The binder followed here, a nanobody, covered a patch of helix and loop on molybdenum cofactor biosynthesis protein MoaD. That surface mixes small hydrophobic side chains with charged ones and exposed backbone. All structures and outcomes below are computed, so experiments might tell a different story.

Target sequence: MKPTSHVTVVRLYASLRELAGEREIDVALPEGTTIRDPLNRLVELRPVLTERLLDQDGNIPRSVNVFVNGRDIRHLSGLDTPVMPNDEVTILPPAAGGGA

Starting nanobody: QVQLQESGGGLVQAGGSLRLSCAASGTIVSNVISGWYRQAPGKEREFVAAINSGGTADYADSVKGRFTISRDNAKNTVYLQMNSLKPEDTAVYYCAVLELDLRSGRFNRYWGQGTQVTVSS

Modelled complex:
Amino acid sequence: MKPTSHVTVVRLYASLRELAGEREIDVALPEGTTIRDPLNRLVELRPVLTERLLDQDGNIPRSVNVFVNGRDIRHLSGLDTPVMPNDEVTILPPAAGGGA
Amino acid sequence: QVQLQESGGGLVQAGGSLRLSCAASGTIVSNVISGWYRQAPGKEREFVAAINSGGTADYADSVKGRFTISRDNAKNTVYLQMNSLKPEDTAVYYCAVLELDLRSGRFNRYWGQGTQVTVSS
Repeated sequence: MKPTSHVTVVRLYASLRELAGEREIDVALPEGTTIRDPLNRLVELRPVLTERLLDQDGNIPRSVNVFVNGRDIRHLSGLDTPVMPNDEVTILPPAAGGGA
Repeated sequence: QVQLQESGGGLVQAGGSLRLSCAASGTIVSNVISGWYRQAPGKEREFVAAINSGGTADYADSVKGRFTISRDNAKNTVYLQMNSLKPEDTAVYYCAVLELDLRSGRFNRYWGQGTQVTVSS
């Protein structure tokens, strides 16, 4: 078997895509992680996204829309949602008037 | 406790260059995301540049090709080389550090006091 690391593709939309200049970013993660880990890694890889992804407490707020394989993590386990190999993660910034 | 001290600001003519420094204590710059933000009068603070723990730099579009971030791990210092300065670069420049707290999974954010950069036309 391969090492415990895998690559998760993080797809960016709206103002996140505009700031990053990229539609998707490959994030290498250990197996057995939750969605918090690829989001934190994304901030490390692309600090330009910090002001869109983190609140003043340094956490990723629920108003940031995150999907794992098309399913909203707010309907799963939130930031504790497991991320499996080959999962697709999608992130959108808060919509106007349509937060959580 | 993390402390950040900026230096190197000043008055410069358009087209000129400045090098900002941020000396850090209470953290190790190679273990964190460190970088620069700026705030012009009457405007919100905006991202300028950052260097991550792996040494990879990220820049705002408005400064790409003109500014270069770097660090000297032995001096625990982060630098911003600013070339081809324009009047719209006039702002207070702040050093910032993002430090991931492995216990909570949150980033702690620390700020310097700022250094003024003024670019005259």

Residues are numbered sequentially along each chain, not by an antibody scheme. At the start, the nanobody's CDR1 and CDR2 loops lay along target residues Val43 to Val48, while CDR3 reached Asn40, Glu51 and the loop from Leu54 to Asn59. From the framework, Phe47 rested on the target's Pro47 and Val48, and Tyr37 hydrogen-bonded to its Glu51.

## Mutant 1: Leu102Pro/Arg106Met

Both edits fell in the binder's CDR3, where Leu102 had no steady target contact and Arg106 leaned on the target's Asn59. The mutant was a much poorer predicted binder than the starting design, with no reliable placement on the target. Proline may have distorted the loop, but the loss of arginine could also have mattered.

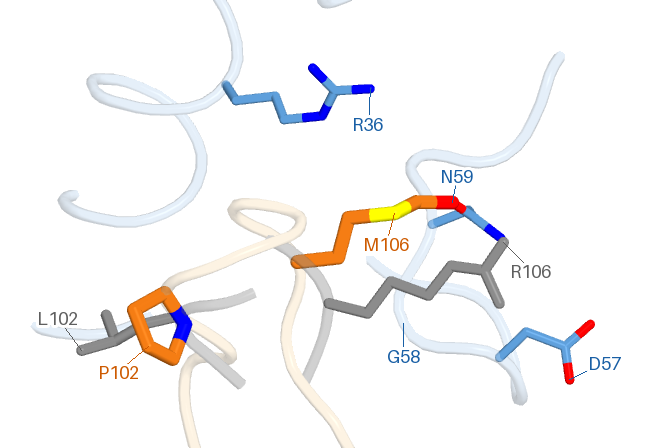
Arg106Met and Leu102Pro near target Arg36, Asp57, Gly58 and Asn59, with old side chains gray, new ones orange and target residues blue. In every panel, a dashed line is a polar contact in that particular model; the description keeps to bonds found in a majority of the models.

## Mutant 2: Asp58Met

In CDR2, Asp58 formed a salt bridge with the target's Arg46, hydrogen-bonded to the backbone of Val48 and pressed against both residues and Pro47. The predicted effect of methionine was strongly negative, and no dependable binding mode emerged. An uncharged, greasy side chain cannot reproduce the carboxylate's polar interactions, which probably explains the loss.

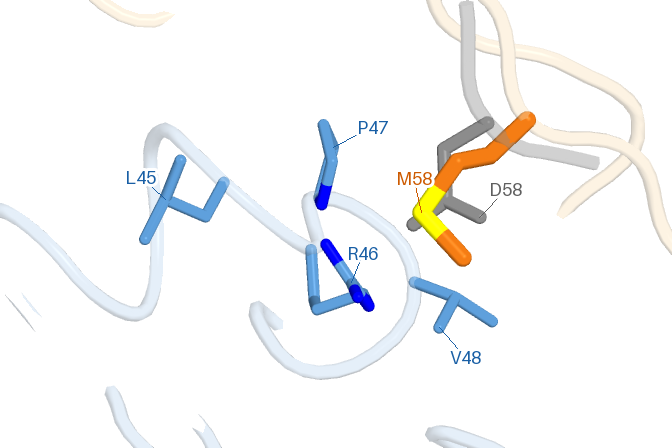
Asp58Met beside target Leu45, Arg46, Pro47 and Val48.

## Mutant 3: Phe107Ile

Phe107 of CDR3 nestled against the target's Asn40, Val43 and Leu54, and its backbone hydrogen-bonded to that of Gly58. With isoleucine there, the design underperformed badly in silico and its position became uncertain. Hydrophobicity alone seemed insufficient: a short, branched side chain probably could not cover the same surface as a flat ring.

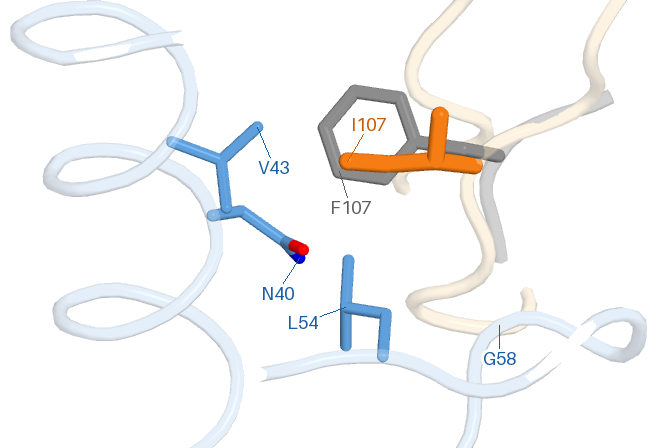
Phe107Ile among target Asn40, Val43, Leu54 and Gly58.

## Mutant 4: Asp58Leu/Arg109Ala

These edits replaced the binder's Asp58, paired with target Arg46, and CDR3's Arg109, paired with target Glu51. The result was a far poorer predicted binder, lacking a convincing pose. Both salt bridges were impossible now, but since replacing Asp58 alone had been so damaging, this said little about Arg109.

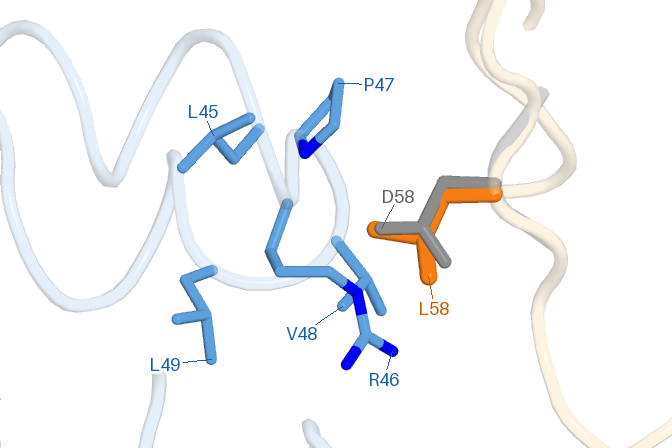
Asp58Leu, overlaid on the earlier design's pose, with target Leu45 through Leu49.

## Mutant 5: Ile33Asn/Asp101Ser

Ile33 in CDR1 lay against the target's Val43, Glu44 and Pro47, whereas Asp101 in CDR3 made no lasting contact. This mutant outperformed the starting design in silico and became the best design so far, so both edits were carried forward.

Asn33 hydrogen-bonded to the backbone of Val43 and Glu44 and still touched Glu44, while Ser101 stayed out of contact. The binder's Asn52 moved its hydrogen bond from the backbone of Glu44 to that of Leu45 and met Pro47, and Phe107 settled against Gly58. An amide plausibly suits exposed helix backbone, though a contribution from serine cannot be excluded.

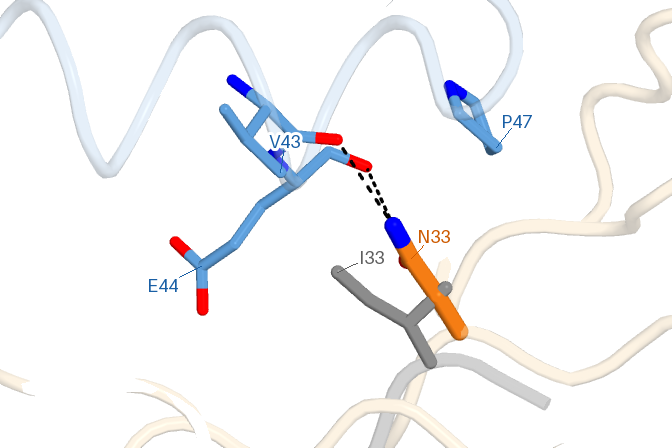
Ile33Asn next to target Val43, Glu44 and Pro47.

## Mutant 6: Phe107Arg

The binder's Phe107 now touched target Asn40, Val43, Glu44, Leu54 and Gly58. Swapping it for arginine had a large negative predicted effect relative to the best design so far.

Arg107 still reached Asn40, Leu54 and Gly58, but lost Val43, Glu44 and the backbone hydrogen bond to Gly58. Elsewhere, binder Asn33 let go of Glu44, whose backbone bonded to Asn52 instead, and Asp58 slipped off Pro47. A flexible, charged chain was likely a poor fit for this partly hydrophobic spot.

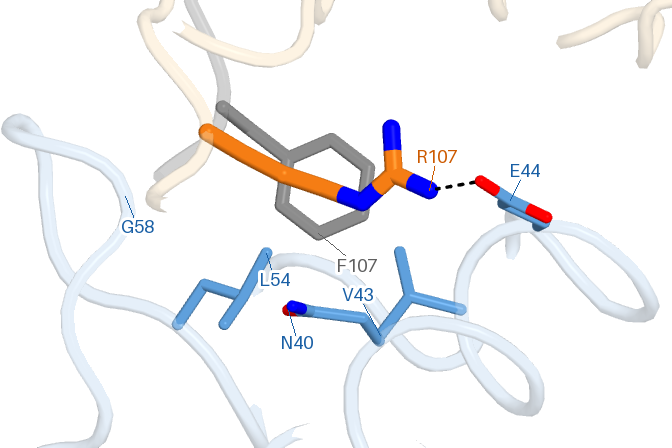
Phe107Arg with target Asn40, Val43, Glu44, Leu54 and Gly58.

## Mutant 7: Asp58Met/Phe107Val

Here the binder's Asp58, partner of target Arg46, was changed together with Phe107, which covered Val43 and Leu54. The pair underperformed the best design so far by a wide margin in silico, and could not be placed with confidence. Methionine had already proved costly on its own, and valine probably offered too little bulk.

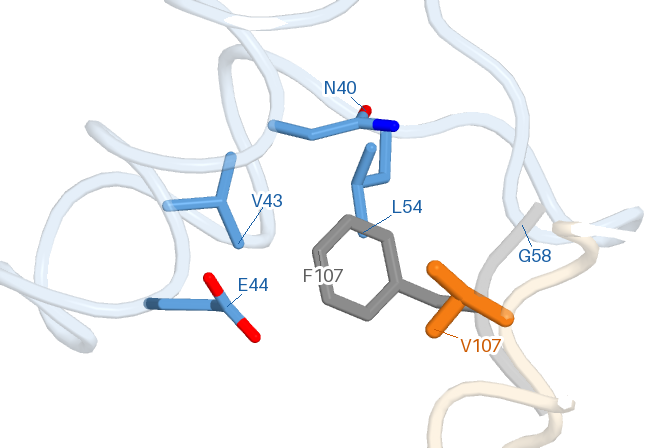
Phe107Val, superimposed on the earlier pose, near target Asn40, Val43, Glu44, Leu54 and Gly58.

## Mutant 8: Leu100His/Phe107Ala

CDR3's Leu100 touched the target's Asn40, which also bordered the ring of binder Phe107. Editing both gave a much poorer predicted binder with no trustworthy pose. Cutting the ring back to a methyl group presumably left a gap, while the role of histidine could not be separated out.

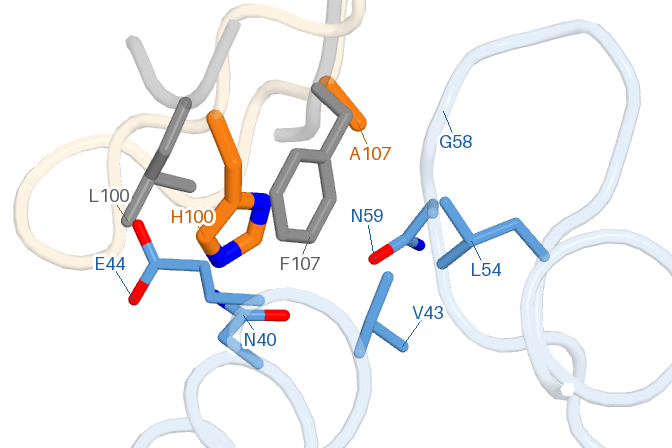
Phe107Ala and Leu100His on the earlier pose, with target Asn40, Val43, Glu44, Leu54, Gly58 and Asn59.

## Mutant 9: Asn33Leu

The binder's Asn33 hydrogen-bonded to the backbone of target Val43 and Glu44. For leucine, the predicted effect was sharply negative, and the complex lost its defined arrangement. Leucine's side chain cannot make those bonds, but neither could the original isoleucine, which had held a pose. Shape may therefore have mattered as well as polarity.

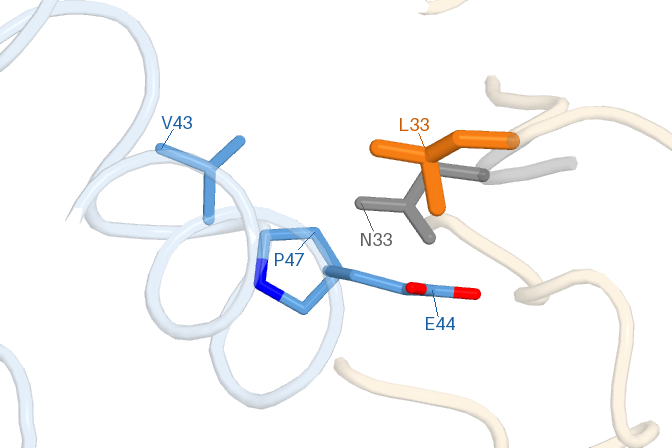
Asn33Leu facing target Val43, Glu44 and Pro47.

## Mutant 10: Ala50Phe/Phe107Gln

Ala50 in CDR2 sat against the target's Pro47, and binder Phe107 spanned the surface between Asn40 and Leu54. The double mutant underperformed heavily in silico, without a credible docking position. A new ring might have crowded Pro47, glutamine might have been too polar a replacement for the old ring, or both.

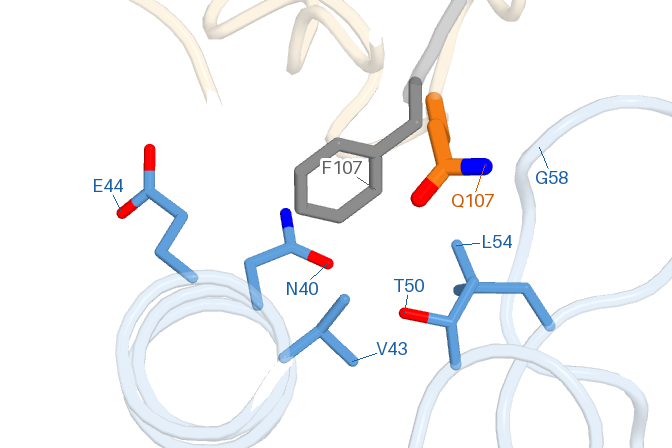
Phe107Gln, laid onto the earlier pose, with target Asn40, Val43, Glu44, Thr50, Leu54 and Gly58.

## Mutant 11: Asp58Ser

This edit put a small polar residue where the binder's Asp58 engaged target Arg46 and the Val48 backbone. It made a far poorer predicted binder, whose orientation was unresolved. Serine can hydrogen-bond but is shorter and neutral, suggesting that the site needed aspartate's charge or reach as well as its polarity.

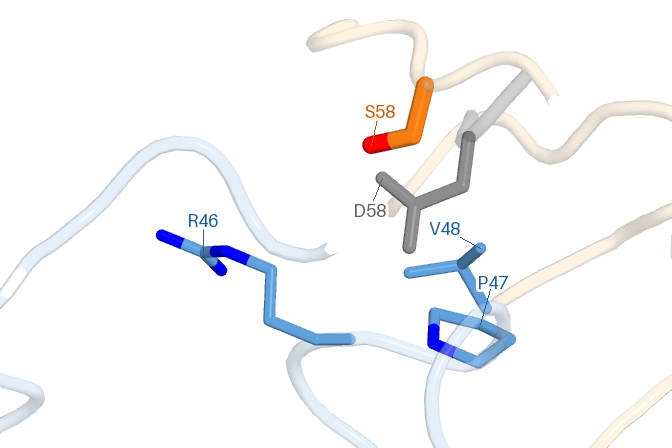
Asp58Ser alongside target Arg46, Pro47 and Val48.

## Mutant 12: Arg106Tyr

Arg106 in CDR3 touched only the target's Asn59. The predicted effect of tyrosine was positive, and this mutant took over as the best design so far, with Tyr106 kept from here on.

Tyr106 retained Asn59 and added target Arg36, while binder Leu100 gained contact with Glu44. An aromatic ring can lie comfortably against an arginine, and removing the binder's positive charge may also have eased repulsion from Arg36.

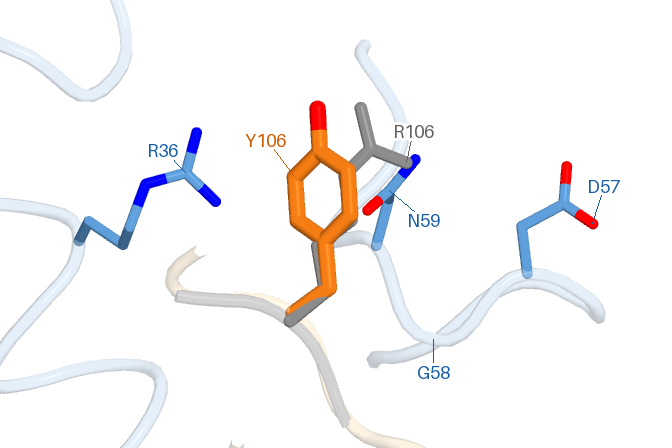
Arg106Tyr near target Arg36, Asp57, Gly58 and Asn59.

## Mutant 13: Leu100Tyr/Arg109Leu

The binder's Leu100 rested on target Asn40 and Glu44, and its Arg109 formed the salt bridge with Glu51. Against the updated best design so far, this was a much poorer predicted binder, with no clear binding mode. Losing the charge pair is a plausible cause, as is crowding by the larger tyrosine.

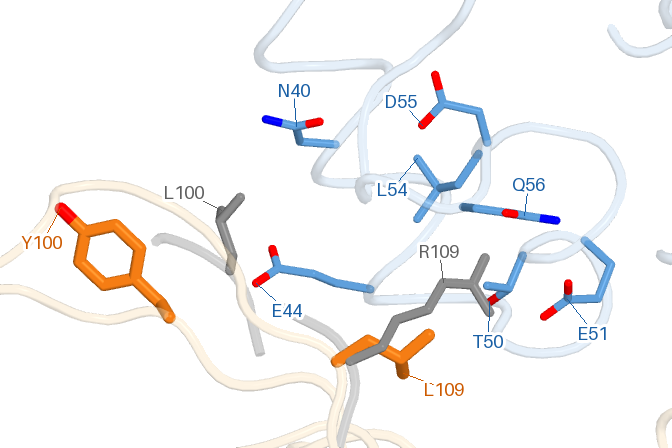
Arg109Leu and Leu100Tyr, overlaid on the earlier pose, with target Asn40, Glu44, Thr50, Glu51, Leu54, Asp55 and Gln56.

## Mutant 14: Asp58Leu/Gly105Ala

Binder Asp58 held target Arg46 and Val48, while Gly105 in CDR3 hydrogen-bonded through its backbone to Asn40. The predicted effect was again strongly negative, and no firm pose was found. Removing the carboxylate could account for that, leaving open whether the loop tolerated alanine.

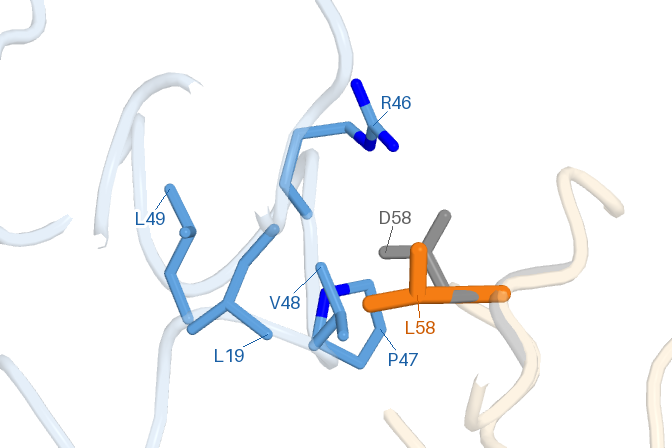
Asp58Leu on the earlier pose, with target Leu19, Arg46, Pro47, Val48 and Leu49.

## Mutant 15: Leu100Pro/Arg109Tyr

These edits returned to the binder's Leu100, lying on target Asn40 and Glu44, and Arg109, bridging to Glu51. In silico the mutant underperformed severely and had no reliable placement. Tyrosine cannot form a salt bridge and proline restricts the backbone, so either might have unsettled CDR3.

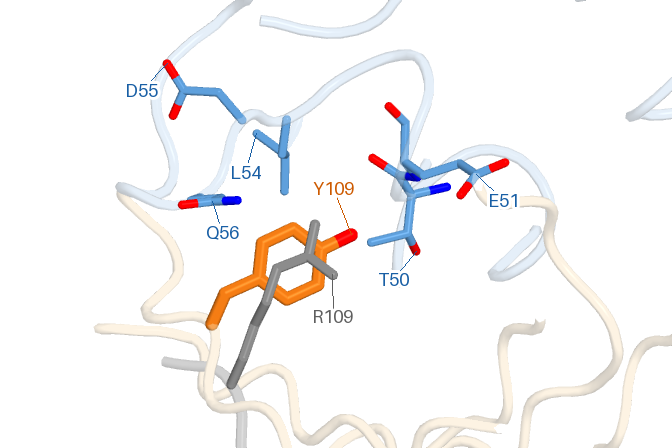
Arg109Tyr beside target Thr50, Glu51, Leu54, Asp55 and Gln56.

## Mutant 16: Tyr106Arg/Phe107Leu

Binder Tyr106 lay against target Arg36 and Asn59, and its neighbour Phe107 against the patch around Val43 and Leu54. Replacing both rings produced a far poorer predicted binder with an uncertain pose. Mutant 5 had held its pose with Arg106 and differed from this one only at position 107, which points to leucine as an inadequate substitute for the ring.

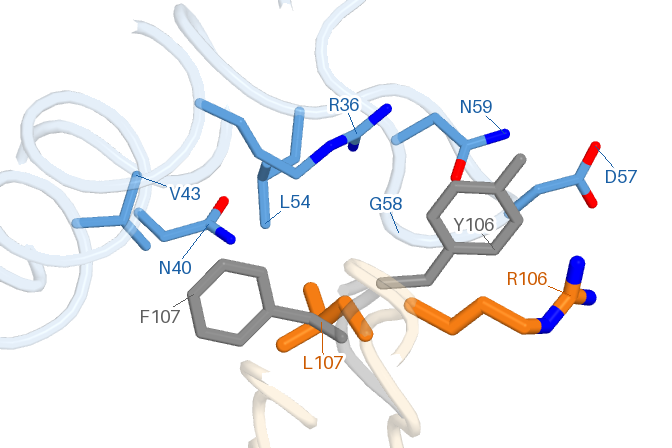
Phe107Leu and Tyr106Arg, superimposed on the earlier pose, with target Arg36, Asn40, Val43, Leu54, Asp57, Gly58 and Asn59.

## Mutant 17: Gly105Asp/Tyr106Leu

The binder's Gly105 made a backbone hydrogen bond to target Asn40, and Tyr106 touched Arg36 and Asn59. Together the edits had a large negative predicted effect, leaving no well-defined complex. The loop may have needed glycine's small size and flexibility, or leucine may have fitted poorly beside Arg36.

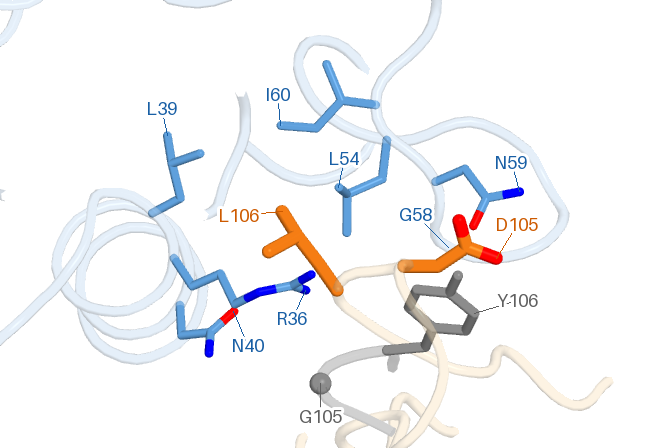
Tyr106Leu and Gly105Asp among target Arg36, Leu39, Asn40, Leu54, Gly58, Asn59 and Ile60.

## Mutant 18: Phe107Trp

A larger aromatic replaced binder Phe107, which touched target Asn40, Val43, Glu44, Leu54 and Gly58. The mutant underperformed the best design so far in silico, though less drastically than other replacements here.

Trp107 kept all those contacts, including the backbone bond to Gly58, and added a hydrogen bond to Asn40. The binder's Asn52 bonded to the Glu44 backbone and Leu98 touched Thr50, but Asn33 and Leu100 both lost Glu44. The extra bulk probably shifted the binder, costing more than it gained.

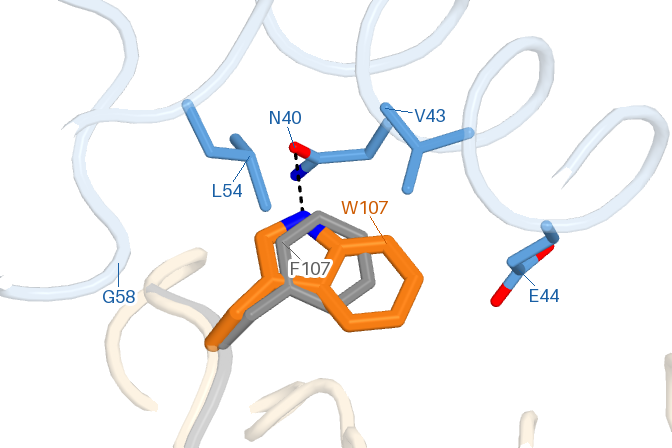
Phe107Trp surrounded by target Asn40, Val43, Glu44, Leu54 and Gly58.

## What the target asks of a binder

The best design overall was mutant 12, carrying Ile33Asn/Asp101Ser/Arg106Tyr. It was a far better predicted binder than the start, although its modelled interface was only moderately certain.

Final nanobody: QVQLQESGGGLVQAGGSLRLSCAASGTIVSNVNSGWYRQAPGKEREFVAAINSGGTADYADSVKGRFTISRDNAKNTVYLQMNSLKPEDTAVYYCAVLELSLRSGYFNRYWGQGTQVTVSS

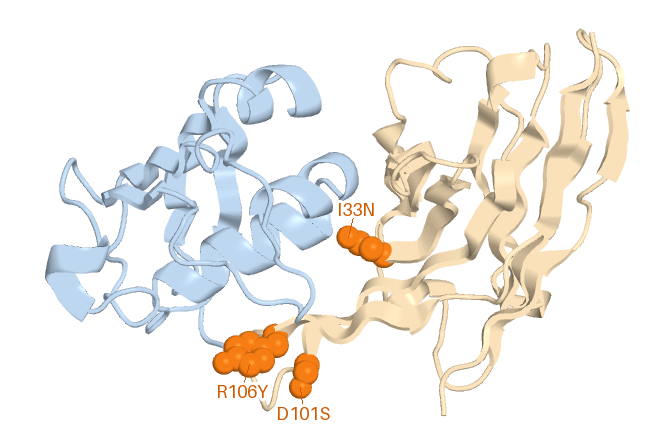
The final complex, with the target pale blue, the binder pale orange and side chains that differ from the start as orange spheres.

The predictions favor aspartate at binder position 58, facing target Arg46 and the Val48 backbone, and phenylalanine at 107, covering Val43 and Leu54. They also favor tyrosine at 106, against Arg36 and Asn59, and asparagine at 33, bonding to the backbone of Val43 and Glu44, though that gain came together with Ser101.

The binder's Ala50, Leu100, Gly105 and Arg109 look worth keeping, the last for its salt bridge with target Glu51, but none was edited alone. Tyr37, Phe47, Asn52 and Leu98 also lined the interface and went untested. The changes to avoid, by these predictions, are neutral residues at 58, leucine at 33, and aliphatic, polar or oversized side chains at 107.